Scientist: The target is a CheW-like domain-containing protein from unclassified Zetaproteobacteria.

Target sequence: MPVDKLHAIQTAKDALLLKGPEYDEYMRVVLNGQTFLIAVKDVLSVLRPVPLTHVPMAPDHLMGVANIRGQVFCLIDPGKILRIPAKRKEATAASRYLLLRHPRVHLGVWAEEVLDLHRVESDVVIEDEGLPFEQGKLATRHGMLPVLRVSALFD

Starting minibinder sequence: MSEEENPEKTIKLLDKYWPPPKNEEEFEKEIEAFKKEKKNFKSEYIRKLLSEFYDRRRKRFKKR

Predicted starting complex, target first:
């Protein structure tokens, strides 16, 4: 085997390793009547609603707290916090709790519905226009959808 | 190793999403409501966490 072809083979193998499974996954969710994408890496788990301990006299967006697998999570209604302008509906059988992955806090958000997953190649650039509640948009088979600015829930 | 024995993470969120009330009269209503509902809490960890939340709230709310 010529040395030039051996180098080409090795270079192609190195390039393939760099191109491995570099996909980002997004979850398509309905938050207070508005559809968002949320990065799967920001979601710890998706649960059917569990009983919450109501904190007496707490504001409406603070739904309560729950002990989930030994951790006490604070559950919020994200619509009021994110100022989503939409008609609000009462919880249904489709409602879910999204437990968020965060190094310092235990936060979950109420979602009206979790629809499906959306994969994009990691080299796709999401232009962040600095909006308070979205990091930008991604094209999907359901149209252009906003990517939730998860940091807005922690600030 | 469980970090749920350290309630700090959840208390910070409660403080964020529920700022203290404007005046002492409203704070006393919060305390009274908590005391009435406390016996109905099924989780010992949650009862302890909320008790600590209100204790910290009292200290920061009341003036010297």
């Amino acid at each position: 085997m010529p040395v030039d072809k051996l180098h080409a083979i090795q270079t192609a193998k190195d390039a393939l390793l760099l191109k491995g499974p570099e996909y980002d996954e997004y979850m398509r969710v309905v938050l207070n009547g508005q559809t968002f994408l949320i990065a799967v890496k920001d979601v710890l788990s998706v649960l059917r609603p569990v009983p919450l301990t109501h904190v007496p006299m707490a504001p409406d967006h603070l739904m309560g707290v729950a002990n989930i697998r030994g951790q006490v999570f604070c559950l919020i209604d994200p619509g009021k916090i994110l100022r989503i302008p939409a008609k609000r509906k009462e919880a249904t059988a489709a409602s879910r709790y999204l437990l968020l992955r965060h190094p310092r806090v235990h936060l979950g958000v109420w979602a009206e519905e979790v629809l499906d997953l959306h994969r994009v190649e990691s080299d796709v650039v999401i232009e962040d226009e600095g909006l308070p509640f979205e990091q930008g948009k991604l094209a999907t088979r359901h149209g252009m959808l906003p990517v939730l600015r998860v940091s807005a829930l922690f600030d | 190793m469980s970090e749920e024995e350290n309630p700090e993470k959840t208390i910070k969120l409660l403080d964020k999403y529920w700022p203290p009330p404007k005046n002492e009269e409203e704070f006393e209503k919060e305390i009274e409501a908590f005391k009435k509902e406390k016996k109905n809490f099924k989780s010992e960890y949650i009862r302890k966490l909320l008790s600590e939340f209100y204790d910290r709230r009292r200290k920061r709310f009341k003036k010297r």

Colleague: All structures and effects discussed here are computed predictions, not measurements, and real binding may differ.

Scientist: What does p.Lys12Arg/p.Ser43Asp do to the starting binder?

Colleague: It is predicted to strengthen binding greatly, so it becomes the incumbent, the design to beat. In a binder loop, Ser43 only grazes the target's Asn67, whereas Asp43 rests against it and forms a hydrogen bond, a natural pairing of carboxylate and amide. In helix 1, Lys12 has no lasting contact, but Arg12 reaches the target's Val105, despite the nearby positive charge of Arg104. The binder's Lys9 also gains a backbone hydrogen bond with the target's His106. Either change could be responsible for the improvement.

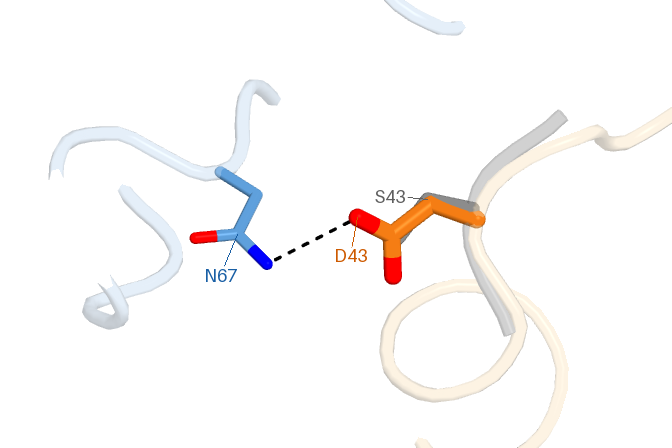
The p.Ser43Asp change beside target Asn67, with the old side chain gray, the new one orange and target residues blue. Only one of the repeated predictions is pictured each time, with dashes for its possible hydrogen bonds; some don't hold up in repeat predictions, and the text doesn't count them.

Scientist: How does p.Thr10Trp/p.Lys16Leu/p.Trp18Leu compare with that?

Colleague: Predicted binding weakens sharply, and the incumbent stays. The binder's Trp18 covers the target's Val55, Met57, Ala58, Pro59 and Leu62, while the smaller leucine reaches only Ala58. In helix 1, Trp10 lies against the target's Val65 and Val72 but lacks threonine's hydrogen bond to the Val72 backbone. Leu16 likewise gives up lysine's bond to the target's Asp155 backbone. Added hydrophobicity seems a poor trade for these contacts.

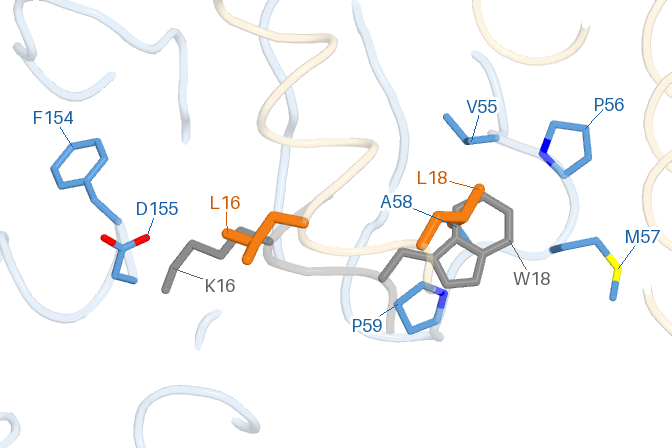
The p.Trp18Leu and p.Lys16Leu changes with target Val55 to Pro59, Phe154 and Asp155.

Scientist: What about p.Lys9Ala/p.Asp15Glu, both in helix 1?

Colleague: That mutant is predicted to destabilize the complex and is set aside. The binder's Lys9 lies along the target's Arg104, Val105 and His106. Alanine just brushes Arg104 and Val105, and the backbone bond to His106 goes, as does the bond from binder Thr10 to target Val72. Position 15 makes no steady contact with either acid, so the shortening at 9 is the likelier cause.

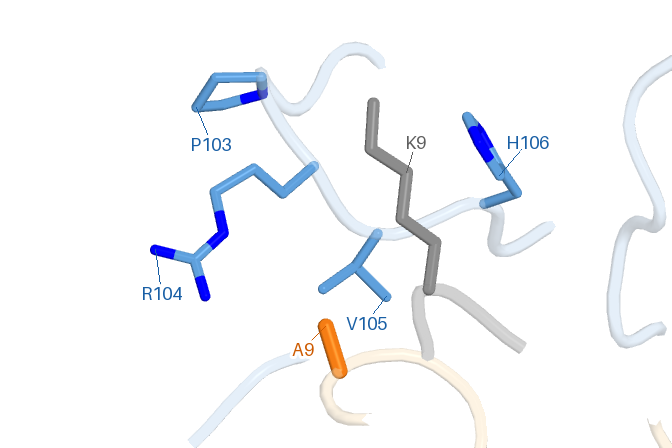
The p.Lys9Ala change with target Pro103, Arg104, Val105 and His106.

Scientist: And p.Leu13Ala/p.Leu49Thr?

Colleague: This pair is predicted to boost binding, and both changes carry forward. In helix 1, Leu13 touches the target's Cys74, Val105, His106 and Leu107, while alanine keeps just Cys74. In helix 3, Thr49 retains little of leucine's contact with the target's Val72. However, the binder's Arg12 now leans on the target's Arg104 and hydrogen-bonds to its backbone. Perhaps less bulk lets helix 1 settle better, though the changes are not tested apart.

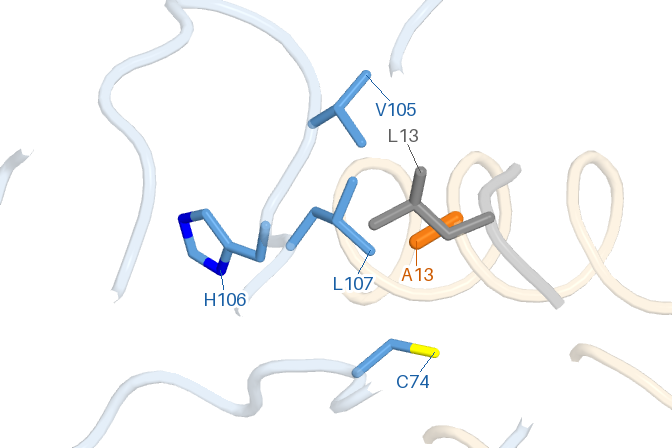
The p.Leu13Ala change with target Cys74, Val105, His106 and Leu107.

Scientist: What happens with p.Lys16Pro/p.Asp43Gly?

Colleague: It is predicted to diminish binding severely, with no reliable bound arrangement, so neither change is kept. In the incumbent, Lys16 hydrogen-bonds to the target's Asp155 backbone and Asp43 to its Asn67. Neither replacement side chain can do that, and proline, lacking a backbone NH, may also disrupt helix 1.

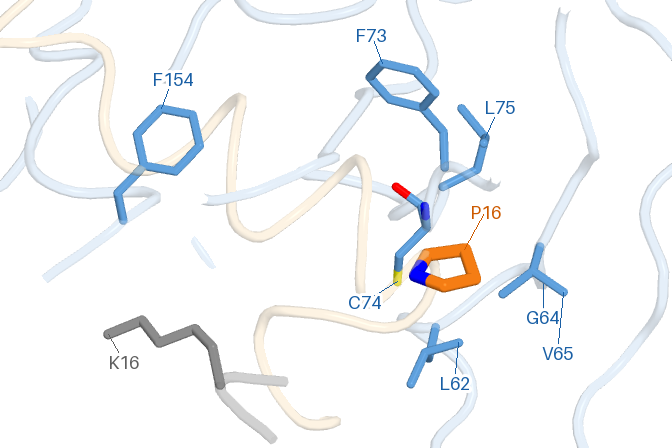
The p.Lys16Pro change overlaid on the incumbent's pose, with target residues including Leu62, Cys74 and Phe154.

Scientist: How does p.Lys9Met/p.Trp18Tyr/p.Glu30Ile fare?

Colleague: The prediction is that it stabilizes the complex, making it the new incumbent. Tyr18 keeps most of tryptophan's coverage, letting go of the target's Pro59 but adding a hydrogen bond to the Pro56 backbone. Met9 loses lysine's bond to the target's Pro103 backbone, yet preserves the contacts from Arg104 to His106, which suggests that length matters more than charge there. In helix 2, Ile30 offers the target's Met57 a nonpolar partner in place of glutamate. Any of these may contribute.

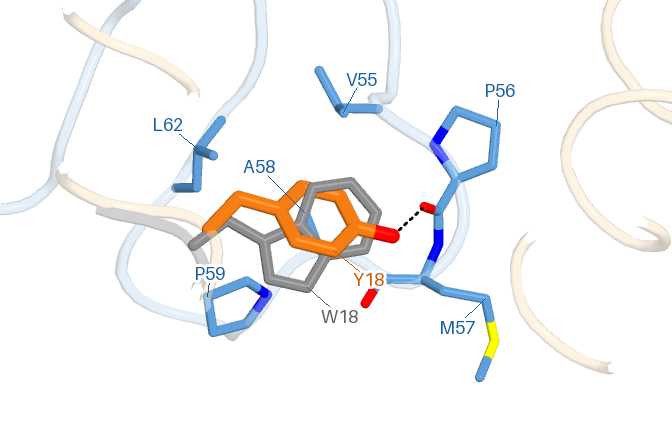
The p.Trp18Tyr change with target Val55 to Pro59 and Leu62.

Scientist: What comes of p.Leu14Trp/p.Asp43Ser?

Colleague: Binding is predicted to weaken drastically, and the binder has no dependable placement. The incumbent stands. Its Leu14, in helix 1, fits against the target's Val55 and Leu62, where tryptophan may be too large. Serine at 43 also brings back the residue that scarcely reaches the target's Asn67 in the starting design.

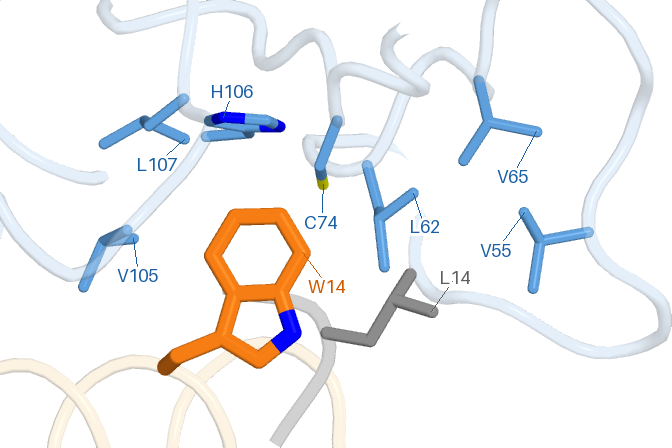
The p.Leu14Trp change overlaid on the incumbent's pose, with target residues including Val55, Leu62 and Val65.

Scientist: And p.Arg12Lys/p.Ile30Val?

Colleague: Predicted binding is essentially unchanged, so the incumbent remains. Lys12 still touches the target's Val105, though it loses the bond to the Arg104 backbone, and Val30 meets the target's Met57 as isoleucine does. Arginine therefore looks dispensable here, hinting that Asp43 matters more in the first mutant.

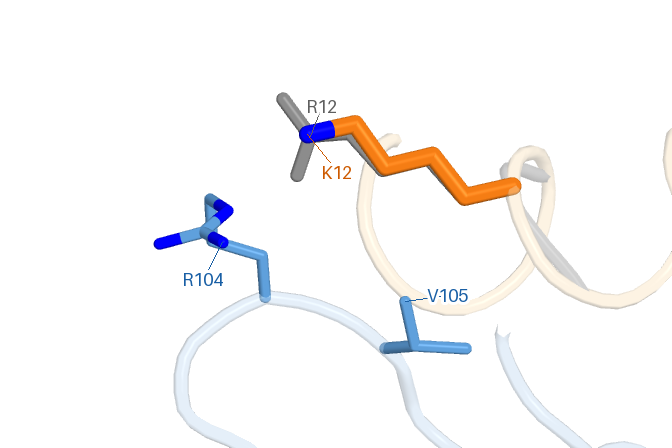
The p.Arg12Lys change with target Arg104 and Val105.

Scientist: What does p.Leu14Ala/p.Tyr17Asn do?

Colleague: It is predicted to destabilize the complex heavily and is dropped. The binder's Tyr17, in helix 1, nestles among the target's His61, Ile76, Ile81 and Leu107, hydrogen-bonding to His61 and the Leu153 backbone. Leu14 covers the neighboring target residues Val55 and Leu62. Neither small replacement holds a contact, and the binder adopts another pose, probably because this largely hydrophobic surface is left unfilled.

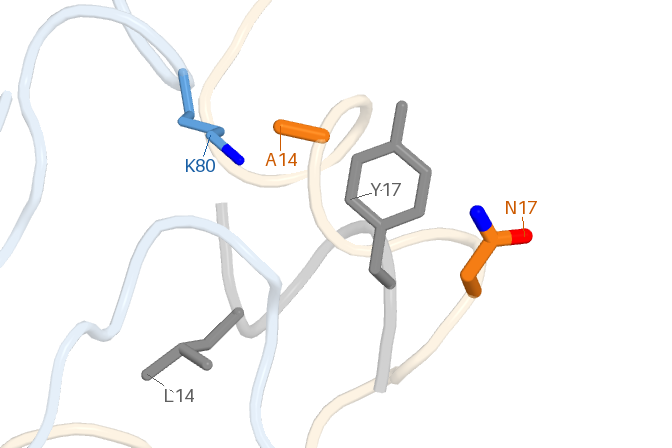
The p.Tyr17Asn and p.Leu14Ala changes, with the incumbent overlaid on the mutant's pose and target Lys80 drawn.

Scientist: How about p.Pro20Leu/p.Tyr45Leu?

Colleague: This one is predicted to diminish binding greatly, leaving the pose uncertain and the incumbent in place. Tyr45, in helix 3, rests on the target's Gly70, where the absence of a side chain may suit a flat ring. The binder's Pro20 has no regular target contact, but its rigidity could shape the loop after helix 1.

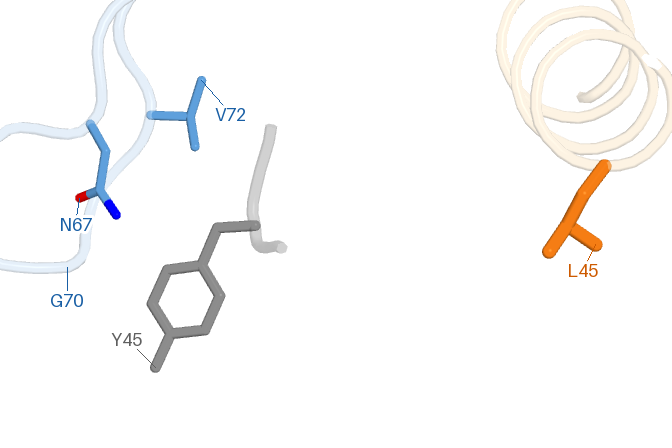
The p.Tyr45Leu change overlaid on the incumbent's pose, with target Asn67, Gly70 and Val72.

Scientist: What is the effect of p.Thr10Lys/p.Ile30Ala?

Colleague: A large predicted weakening of binding, with no trustworthy pose, rules it out. The binder's Thr10 sits against the target's Val72 and hydrogen-bonds to its backbone. Lysine, like tryptophan earlier, is much larger and lacks that close-set hydroxyl. Ala30 also offers the target's Met57 less surface than isoleucine or valine.

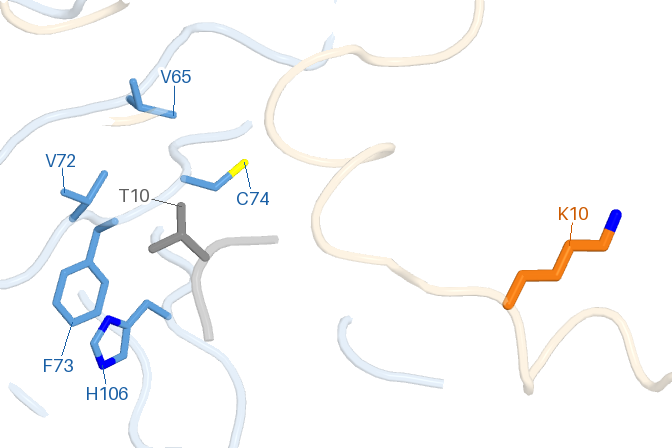
The p.Thr10Lys change overlaid on the incumbent's pose, with target Val65, Val72 to Cys74 and His106.

Scientist: And p.Lys16Val/p.Phe34Val?

Colleague: It is predicted to destabilize the complex badly and yields no clear pose, so the incumbent holds. Its Lys16 stretches along the target's Leu153, Phe154 and Asp155, and its Phe34, in helix 2, lies on the target's Pro56. Valine is short for either role and less favorable in helices. Leucine, proline and valine at 16 all appear in poorer mutants, though never alone.

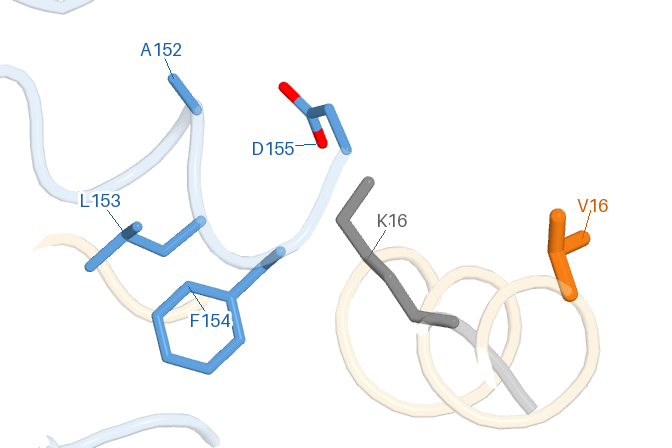
The p.Lys16Val change overlaid on the incumbent's pose, with target Ala152 to Asp155.

Scientist: Where does p.Phe34Leu/p.Leu50Gly land?

Colleague: It is predicted to weaken binding substantially and is not retained. No convincing complex emerges. The binder's Leu50, in helix 3, contacts the target's Val55, and glycine removes that side chain while probably loosening the helix. Leucine at 34 also takes away the aromatic face against the target's Pro56.

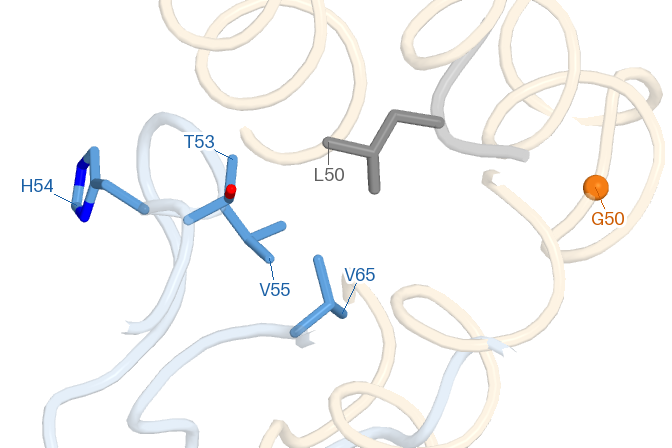
The p.Leu50Gly change overlaid on the incumbent's pose, with target Thr53, His54, Val55 and Val65.

Scientist: What about p.Tyr17Thr/p.Lys29Glu/p.Leu50Ile?

Colleague: Predicted binding diminishes steeply, the binder's position is unresolved, and the incumbent stays. Threonine, like asparagine, is probably too small to fill Tyr17's site by the target's Ile76, Ile81 and Leu107. Lys29, in helix 2, only skims the target's Met57, and Ile50 changes the shape facing its Val55. The lost tyrosine is the main suspect, but it is not isolated.

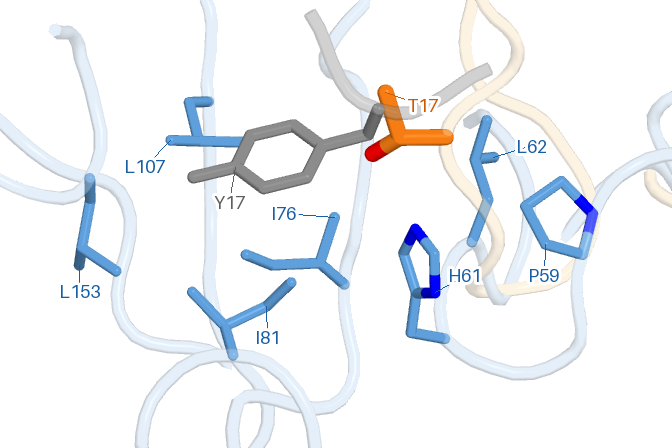
The p.Tyr17Thr change overlaid on the incumbent's pose, with target residues including His61, Ile76, Ile81 and Leu107.

Scientist: How does p.Pro19Glu/p.Tyr45Phe do?

Colleague: It is predicted to destabilize the complex markedly, so it is discarded. The binder's loop residue Pro19 touches the target's Pro59, and Tyr45 its Gly70, but neither replacement keeps a steady contact. The binder's Tyr54 also comes away from the target's Val55 and Pro56. Since phenylalanine fails to hold Gly70 here, a ring alone may not suffice at 45, although a looser loop could also be to blame.

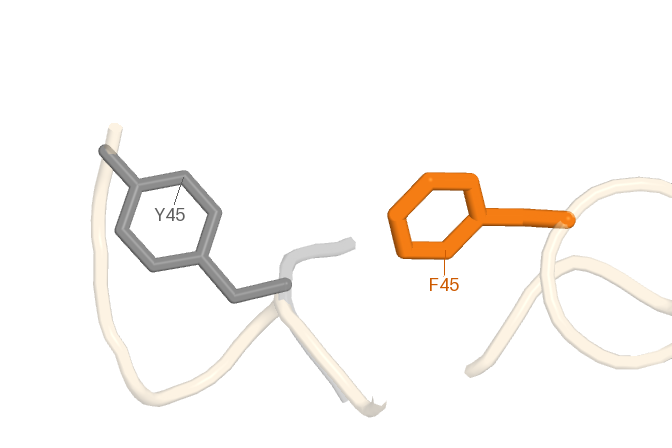
The p.Tyr45Phe change, with the incumbent overlaid on the mutant's pose and no target residue near enough to draw.

Scientist: And p.Pro7Ile/p.Phe34Tyr?

Colleague: This mutant is predicted to strengthen binding and takes over as the incumbent. Tyr34 lies on the target's Pro56 just as phenylalanine does, and position 7 has no steady target contact before or after. The contacts do not explain the gain, though replacing proline might steady helix 1.

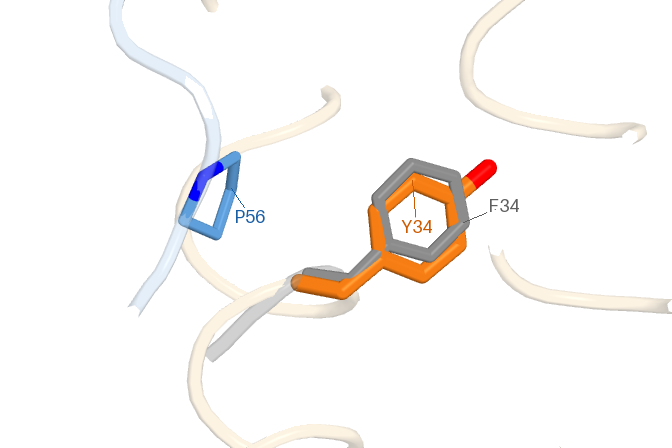
The p.Phe34Tyr change beside target Pro56.

Scientist: Which design is best overall?

Colleague: That last one, which has a confidently modelled interface and is predicted to stabilize the complex far more than the starting design does. It carries p.Pro7Ile/p.Lys9Met/p.Lys12Arg/p.Leu13Ala/p.Trp18Tyr/p.Glu30Ile/p.Phe34Tyr/p.Ser43Asp/p.Leu49Thr.

Final sequence: MSEEENIEMTIRALDKYYPPPKNEEEFEKIIEAYKKEKKNFKDEYIRKTLSEFYDRRRKRFKKR

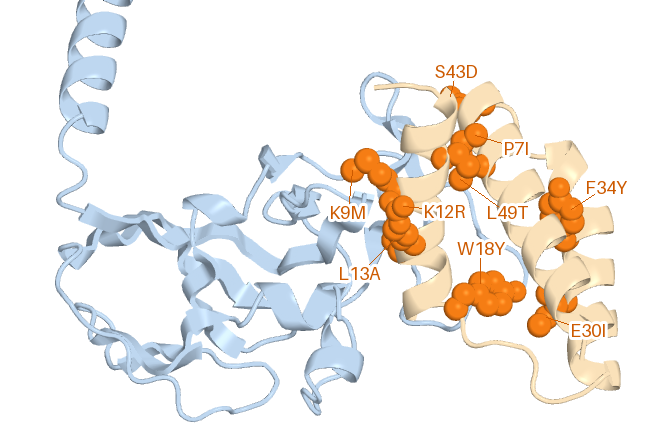
The final complex, with the target pale blue, the binder pale orange and side chains that differ from the start as orange spheres.

Scientist: So what does this target want from a binder?

Colleague: Every mutant combines changes, so the rules are inferences. Along binder helix 1, the predictions favor a long side chain at 9 beside the target's Arg104 to His106, threonine at 10 for its Val72 backbone, and lysine at 16 for its C-terminal residues. Arginine or lysine serves at 12, and alanine is enough at 13. Leu14 and Tyr17 fill the hydrophobic surface around the target's Leu62, Ile76 and Leu107.

For the target's Val55 to Pro59 stretch, they favor aromatic rings at binder positions 18 and 34, proline at 19, isoleucine or valine at 30, and leucine at 50. Further along, the binder's Asp43 pairs with target Asn67, Tyr45 rests on Gly70, and the untested Ile46 meets Val65 and Val72.

The predictions argue against shrinking the aromatic anchors, adding bulk at 10 or 14, introducing proline or glycine into helices, and replacing the loop prolines at 19 and 20.